Mutating a minibinder against ribosomal protein uL23

The binder covered a surface of large ribosomal subunit protein uL23, from Rhodopirellula baltica, where strands, helices and loops bring hydrophobic side chains together among histidines and charged residues. The surface extended to the two phenylalanines that end the target's chain. Every structure and binding outcome described here was computed rather than measured.

Target sequence: MSAIQPPKPVERKIELEPHQILLKPLVTEKGVHRATRNNQYAFQIHRDATKLDVKKAVEHLFDVKVLKVRTQTRKGKARRFKYKIGRTSDWKKAIVSLHEDHRIDFF

Starting binder, 91 residues: SEEERKYQLFLFLLQMLFEMLQEMRKLGYSSEEAIKFSRKFTKIARKYGLKDYEKFFKEMEKVLREMGMEDLLEKIKRYEEEFKELKKKLQ

Modelled complex:
């Protein structure tokens, strides 16, 4: 008879991985200006991500120093599908400001 | 304008990185592997990205082979073709 040790109960926060937190970059006309002049970058982020999650993710993925993160929840868009009107899901946006000596660019 | 052209190419490379990272998750690669790839991607992109995109893509293939991520090589080749087309479109 083999004894199977039951797994110990584990209390853990669900930690989002950096690539679960940052979903995609956001493109706007203001995005060009923010990136080039103000060192600010906009991303769509996981709806459960906190400002600290975003800060850590950006710092880990890009090896940069983040000064400030602002987040916003944005309403989904109305969209047409086969003569039916629906809405896309609400989504979360982050605007990340970097230290002046650090950039996310590939120039 | 030239600034807008460079920004669009930058966005392509950044979007590519995020899509690669999501694919790595689907294929079962660890978070640590994804972060290592992102760091290498960023370093190589800063060095070659818009300056010598052919070298950038060759280096990214080398990184994938070194990290044992050969299942992503076809995806990198597809991104290179798309990048070429985008550069032509923006000229």
């Amino acid at each position: 008879m083999s004894a199977i040790q039951p797994p110990k109960p584990v209390e853990r926060k669900i930690e989002l991985e950096p690539h679960q937190i940052l979903l995609k970059p956001l493109v706007t006309e203001k995005g060009v200006h923010r990136a080039t002049r103000n060192n600010q970058y906009a991303f769509q982020i996981h709806r459960d991500a906190t400002k600290l999650d975003v800060k850590k993710a950006v710092e880990h993925l890009f090896d940069v120093k983040v000064l400030k993160v602002r987040t916003q929840t944005r309403k989904g868009k109305a969209r047409r599908f086969k003569y039916k009107i629906g809405r896309t899901s609400d989504w979360k946006k982050a605007i990340v400001s970097l230290h002046e000596d650090h950039r996310i660019d590939f120039f | 304008s030239e600034e807008e052209r460079k920004y669009q190419l930058f966005l392509f490379l950044l979007q590519m990185l995020f899509e690669m990272l999501q694919e790595m998750r689907k294929l079962g690669y660890s978070s640590e592997e994804a972060i290592k790839f992102s760091r290498k991607f960023t370093k190589i992109a800063r060095k070659y990205g818009l300056k010598d995109y052919e070298k950038f893509f060759k280096e990214m293939e080398k990184v994938l082979r070194e990290m044992g991520m050969e299942d992503l090589l076809e995806k990198i080749k597809r991104y290179e073709e798309e990048f070429k087309e985008l550069k032509k479109k923006l000229q």

The binder's first helix laid Phe10, Leu14 and Phe18 across a patch that included the target's Pro25, Phe43, Phe62 and Phe106. Its second helix ran past target residues His60, Leu61 and Asp63 toward the tail. Each design was made from the best one so far, called the current lead, and compared with it.

The first design put lysine in place of Arg46, and predicted binding was essentially unchanged. From the second helix, the arginine had hydrogen-bonded to the backbone of target Arg103, whereas lysine only grazed target Asp105 and Phe106. That bond apparently contributed little, and the starting binder remained the current lead.

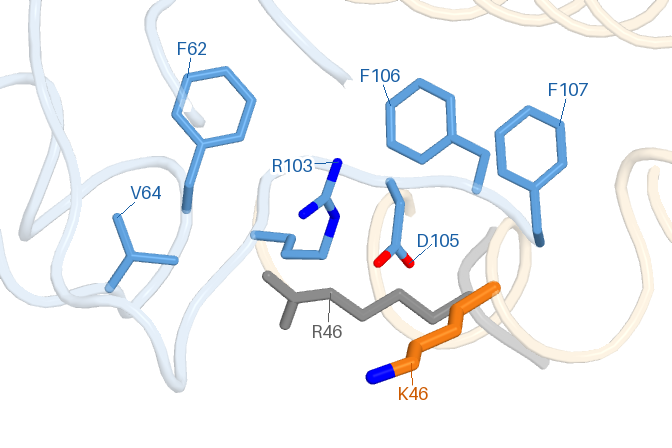
Lysine (orange) in place of Arg46 (gray), with target residues in blue, including Arg103, Asp105 and Phe106. Throughout, dashed lines are the polar contacts of just the one model drawn; the discussion ignores those that don't recur across predictions.

The outcome of histidine in place of Arg25, on the first helix, was a gain in predicted binding. Both side chains lay against target His19 and Gln20, but histidine added a hydrogen bond to Gln20, suggesting that the compact ring suited this polar loop. Elsewhere, binder Arg46 gained a salt bridge to target Asp105, while packing along the second helix was both gained and lost. This design became the current lead.

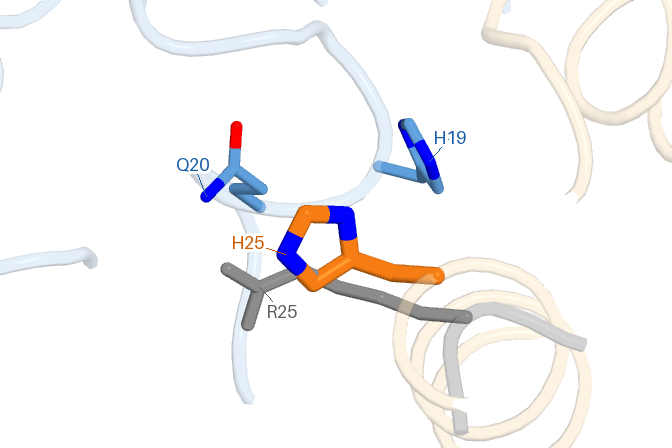
Histidine in place of Arg25, with target His19 and Gln20.

With arginine in place of Gln22, the model said this: the variant bound about as well as the current lead. Either residue hydrogen-bonded from the first helix to the backbone of target Leu23, so the added charge seemed to offer nothing new. Glutamine stayed.

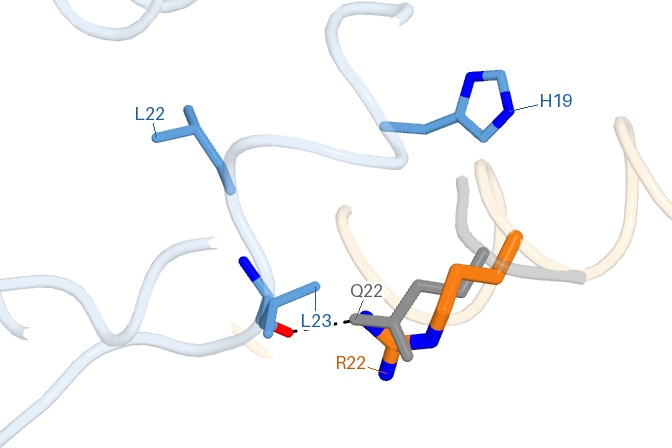
Arginine in place of Gln22, with target His19, Leu22 and Leu23.

The thing to know about valine in place of Ile35 together with glutamate in place of Arg39 is that they greatly weakened the predicted interaction. On the second helix, the isoleucine had touched target His60, while the arginine had bonded to that residue's backbone and paired with target Asp63. Neither replacement held a steady contact. Repulsion between glutamate and the aspartate was a plausible cause, as was valine's shorter reach, but their effects could not be separated. Both were discarded.

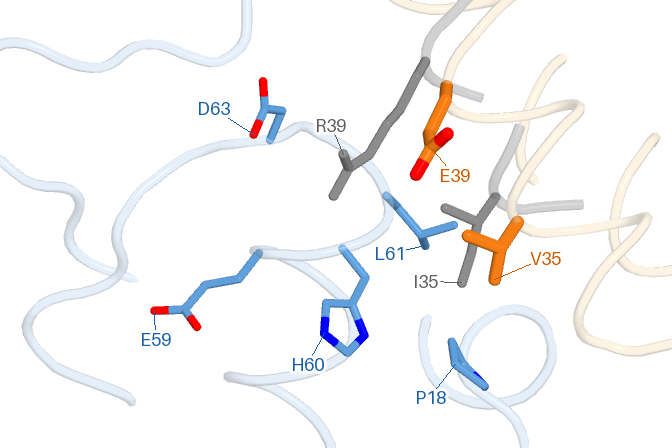
Valine in place of Ile35 and glutamate in place of Arg39, with target Glu59, His60 and Asp63.

When phenylalanine in place of Leu13 and serine in place of Thr42 were introduced, predicted binding improved. The first-helix leucine had reached only target Phe106, but phenylalanine met Phe107 as well, plausibly because a broad ring can nestle among other aromatic rings. On the second helix, serine barely reached target Phe106, against which threonine had rested. Binder Leu9 also gained contact with target Phe107. The credit belonged to the pair, and both were carried forward.

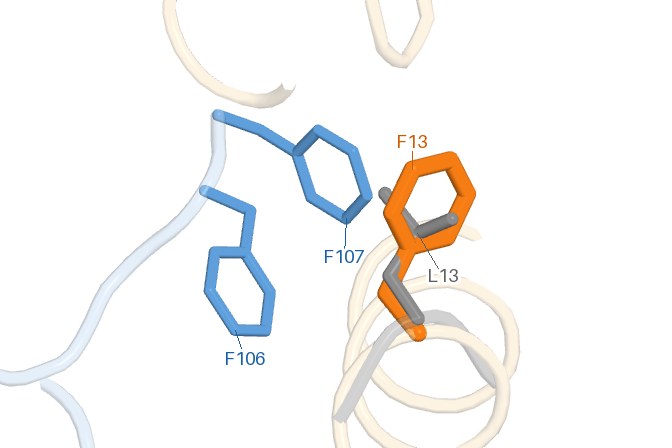
Phenylalanine in place of Leu13, with target Phe106 and Phe107.

The result of tyrosine in place of Leu21 and valine in place of Ser42 was a large loss of predicted binding. The leucine, on the first helix, had sat against target His19 and Leu61. Tyrosine kept the histidine contact and bonded to its backbone but lost the target leucine, while valine settled against target Phe62. Binder Leu9 and Phe13 both let go of target Phe107, hinting that the added bulk had shifted the helix. Neither mutation was kept.

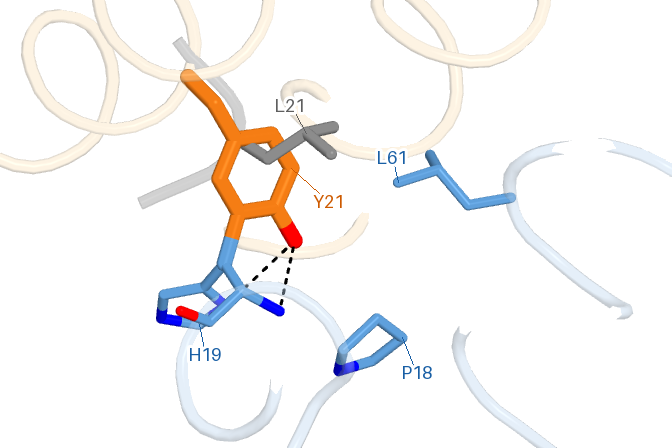
Tyrosine in place of Leu21, with target Pro18, His19 and Leu61.

As for arginine in place of Ile35, the variant was predicted to bind far worse. Arginine still touched target His60, but binder Tyr29 and Arg39 lost their hydrogen bonds to target His19 and His60, respectively, and binder Ser31 left target Pro18. A long, charged side chain may have unsettled its neighbours where isoleucine had fitted. The current lead stood.

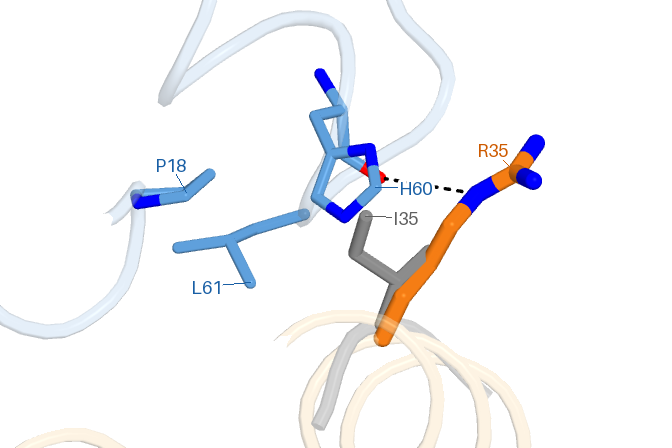
Arginine in place of Ile35, with target Pro18, His60 and Leu61.

What mattered about leucine in place of Phe18 with arginine in place of Lys26 was that they strengthened the modelled interaction. Both sat on the first helix. Leucine retained the contacts with target Leu22, Leu23, Lys24 and Phe43 but gave up Pro25 and Phe62, and neither residue at binder position 26 engaged the target steadily. Binder Leu14 now reached target Phe43, and binder Leu17 reached target Phe106. The smaller side chain may have let its neighbours settle, although it was never tested alone. Both mutations entered the current lead.

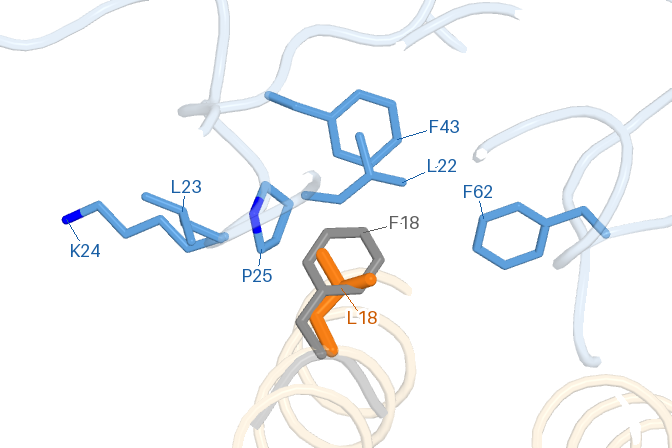
Leucine in place of Phe18, with target Leu22, Leu23, Lys24, Pro25, Phe43 and Phe62.

When lysine was introduced in place of Leu50, computed binding hardly moved. Lysine leaned from the second helix onto target Phe107 as leucine had, its hydrocarbon stem probably serving as a substitute, although binder Phe10 lost touch with that ring. Leucine was retained.

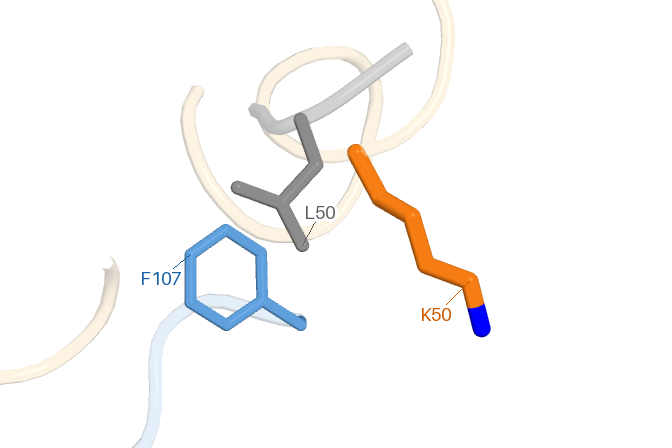
Lysine in place of Leu50, with target Phe107.

The outcome of proline in place of Arg39 was a loss of predicted binding. The hydrogen bond to the backbone of target His60 and the salt bridge to target Asp63 disappeared, leaving a glancing contact with target Leu61. Proline also lacks the backbone hydrogen that a helix needs, so distortion of the second helix may have mattered more than the missing contacts. The design was set aside.

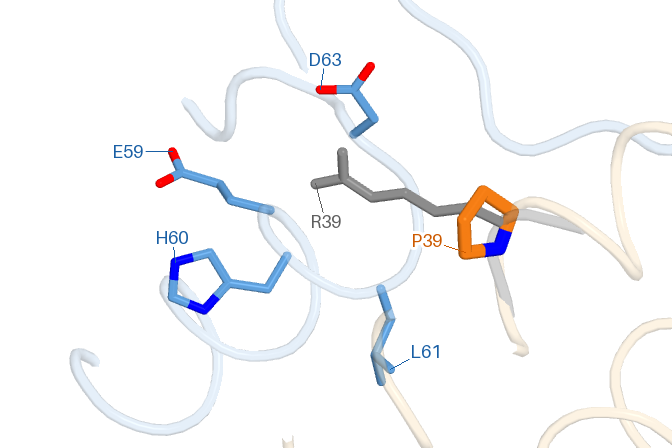
Proline in place of Arg39, with target His60, Leu61 and Asp63.

For phenylalanine in place of Leu21, the prediction was this: it bound worse. The ring touched the same target residues, His19 and Leu61, but binder Arg39 lost its salt bridge and binder Ser42 lost contact with target Phe106. Together with the earlier tyrosine design, this suggested a space better sized for leucine than for an aromatic ring. Leucine stayed.

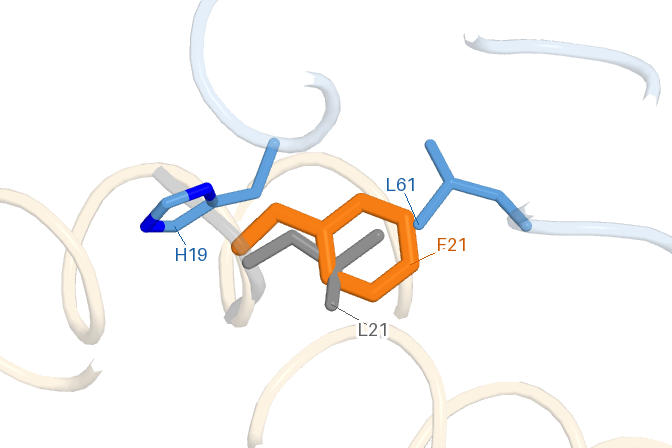
Phenylalanine in place of Leu21, with target His19 and Leu61.

The thing to know about methionine in place of Glu3 and phenylalanine in place of Tyr29 is that they left the predicted interaction much as it was. Early in the first helix, glutamate had hydrogen-bonded to target His33 and formed a salt bridge with target Arg37; methionine found no steady partner. Such polar pairs often add little because water competes for them. The binder's loop residue 29 bonded to target His19 through its own backbone, which phenylalanine preserved. Neither mutation was adopted.

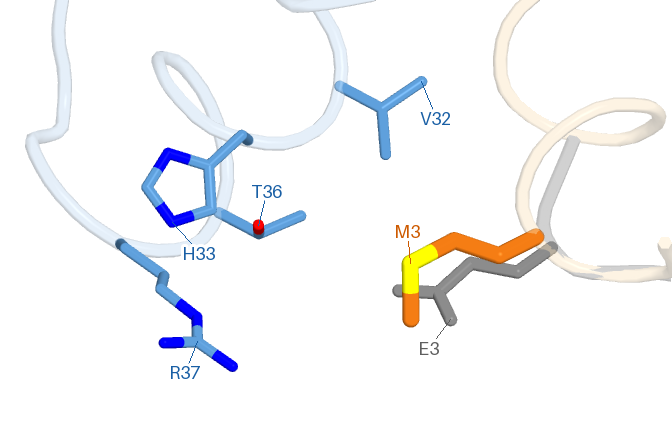
Methionine in place of Glu3, with target Val32, His33, Thr36 and Arg37.

When serine in place of Glu4 and alanine in place of Arg39 were introduced, predicted binding was essentially unchanged. Position 4, on the first helix, had no lasting target contact either way. Alanine gave up all of the arginine's interactions with target His60 and Asp63, so these appeared dispensable. Since alanine is neutral and favors helices, this supported the idea that proline, and possibly glutamate, had done harm through their own chemistry. The current lead was unchanged.

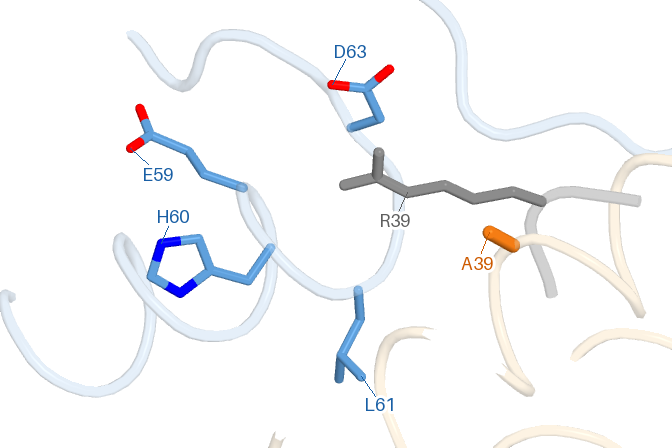
Alanine in place of Arg39, with target His60, Leu61 and Asp63.

Tryptophan in place of Leu14 brought a large loss of predicted binding. From the middle of the first helix, leucine had fitted among target Pro25, Phe43, Phe62 and Phe106. Tryptophan lost target Phe62 and reached target Tyr41 and Ile104, the very residues that binder Phe10 now lost. The large ring seemed to crowd out a well-placed neighbour, and it was rejected.

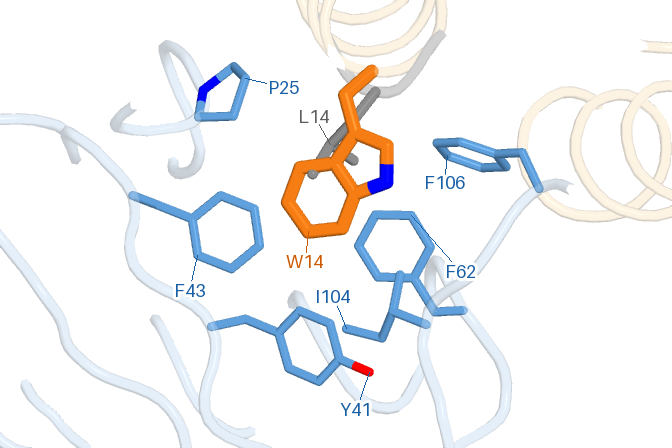
Tryptophan in place of Leu14, with target Pro25, Tyr41, Phe43, Phe62, Ile104 and Phe106.

Here was the verdict on lysine in place of Leu11 with asparagine in place of Ser31: the variant was expected to bind far worse. The first-helix leucine had rested on target Pro25, whereas lysine only skimmed target Pro25 and Val27. On the second helix, asparagine kept serine's contact with target Pro18, added target Glu17 and hydrogen-bonded to target His19. A charge beside a hydrophobic patch may have outweighed those additions, though neither mutation was isolated. Both were dropped.

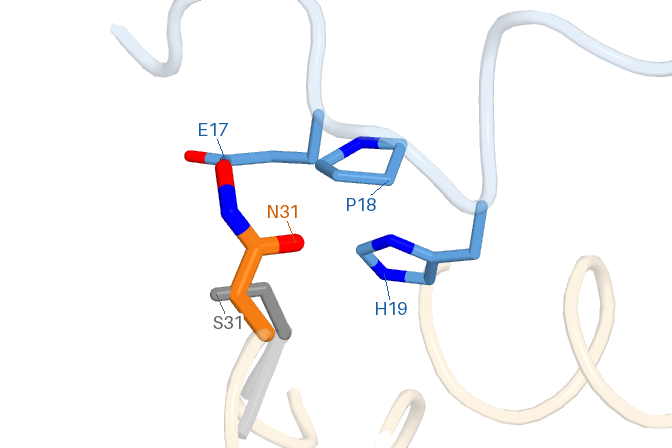
Asparagine in place of Ser31, with target Glu17, Pro18 and His19.

The point about valine in place of Ser42 with phenylalanine in place of Ile76 was that the modelled interaction stayed about the same. Valine kept serine's contact with target Phe106 and added target Phe62, while position 76, on the binder's fourth helix, made no steady target contact before or after. Valine's apparent harmlessness here pointed toward tyrosine at binder position 21 as the likelier problem in their earlier pairing. The mutations were not carried forward.

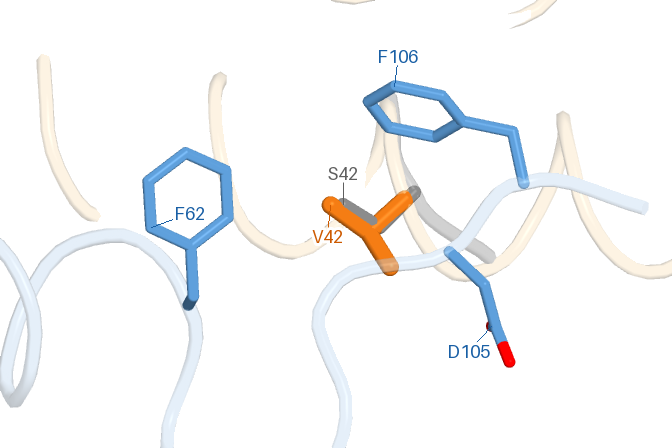
Valine in place of Ser42, with target Phe62, Asp105 and Phe106.

When arginine in place of Glu3 and aspartate in place of Glu4 were introduced, predicted binding showed no real change. Arginine lost the glutamate's bonds to target His33 and Arg37 and merely brushed the histidine, while binder position 4 still had no steady partner. This end of the helix seemed tolerant even of a reversed charge, and the current lead stood.

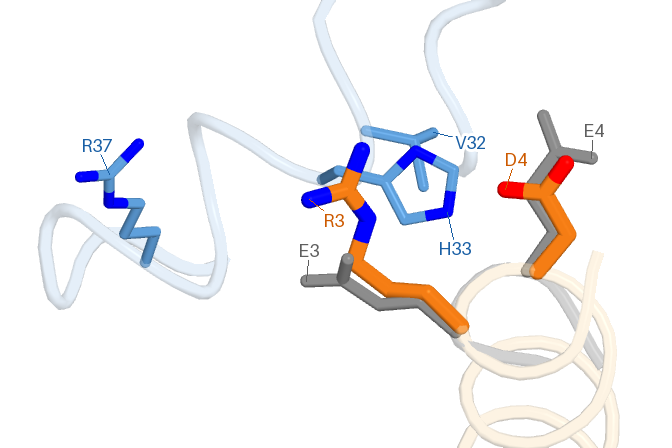
Arginine in place of Glu3 and aspartate in place of Glu4, with target Val32, His33 and Arg37.

The best design overall was the eighth, which differed from the start by Phe13, Leu18, His25, Arg26 and Ser42. It was predicted to bind far better than the starting binder, with a confidently modelled interface.

Final sequence: SEEERKYQLFLFFLQMLLEMLQEMHRLGYSSEEAIKFSRKFSKIARKYGLKDYEKFFKEMEKVLREMGMEDLLEKIKRYEEEFKELKKKLQ

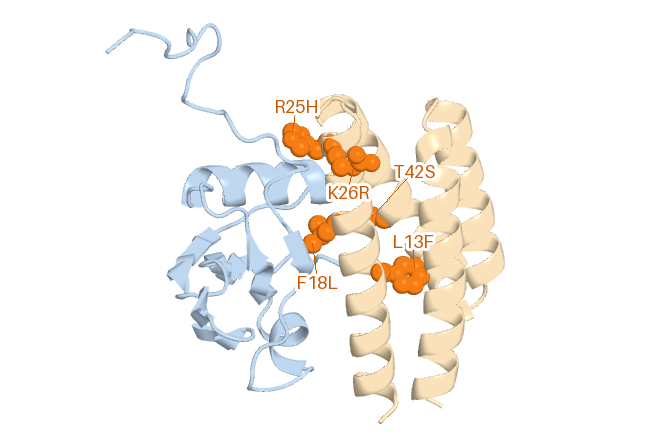
The final complex, with the target pale blue, the binder pale orange and side chains that differ from the start as orange spheres.

The predictions favored a binder whose first helix presented a closely fitted hydrophobic face. Leucines at binder positions 11, 14, 17, 18 and 21 covered the surface around target Pro25, Phe43, Leu61 and Phe62, while phenylalanines at binder positions 10 and 13 met the target's aromatic tail. Histidine at binder position 25 suited the loop at target His19 and Gln20, and was the only gain traced to a single mutation. On the second helix, the models favored isoleucine at 35, with a small residue at 42 and a helix-compatible one such as arginine or alanine at 39.

They disfavored bulky aromatic rings at binder positions 14 and 21, arginine at 35 and proline at 39, and, less certainly, lysine at 11 and glutamate at 39. The changes tried at binder positions 3, 4, 22, 29, 46, 50 and 76 made little difference. Overall, predicted binding appeared to depend more on well-sized hydrophobic side chains in the centre than on salt bridges at the edges.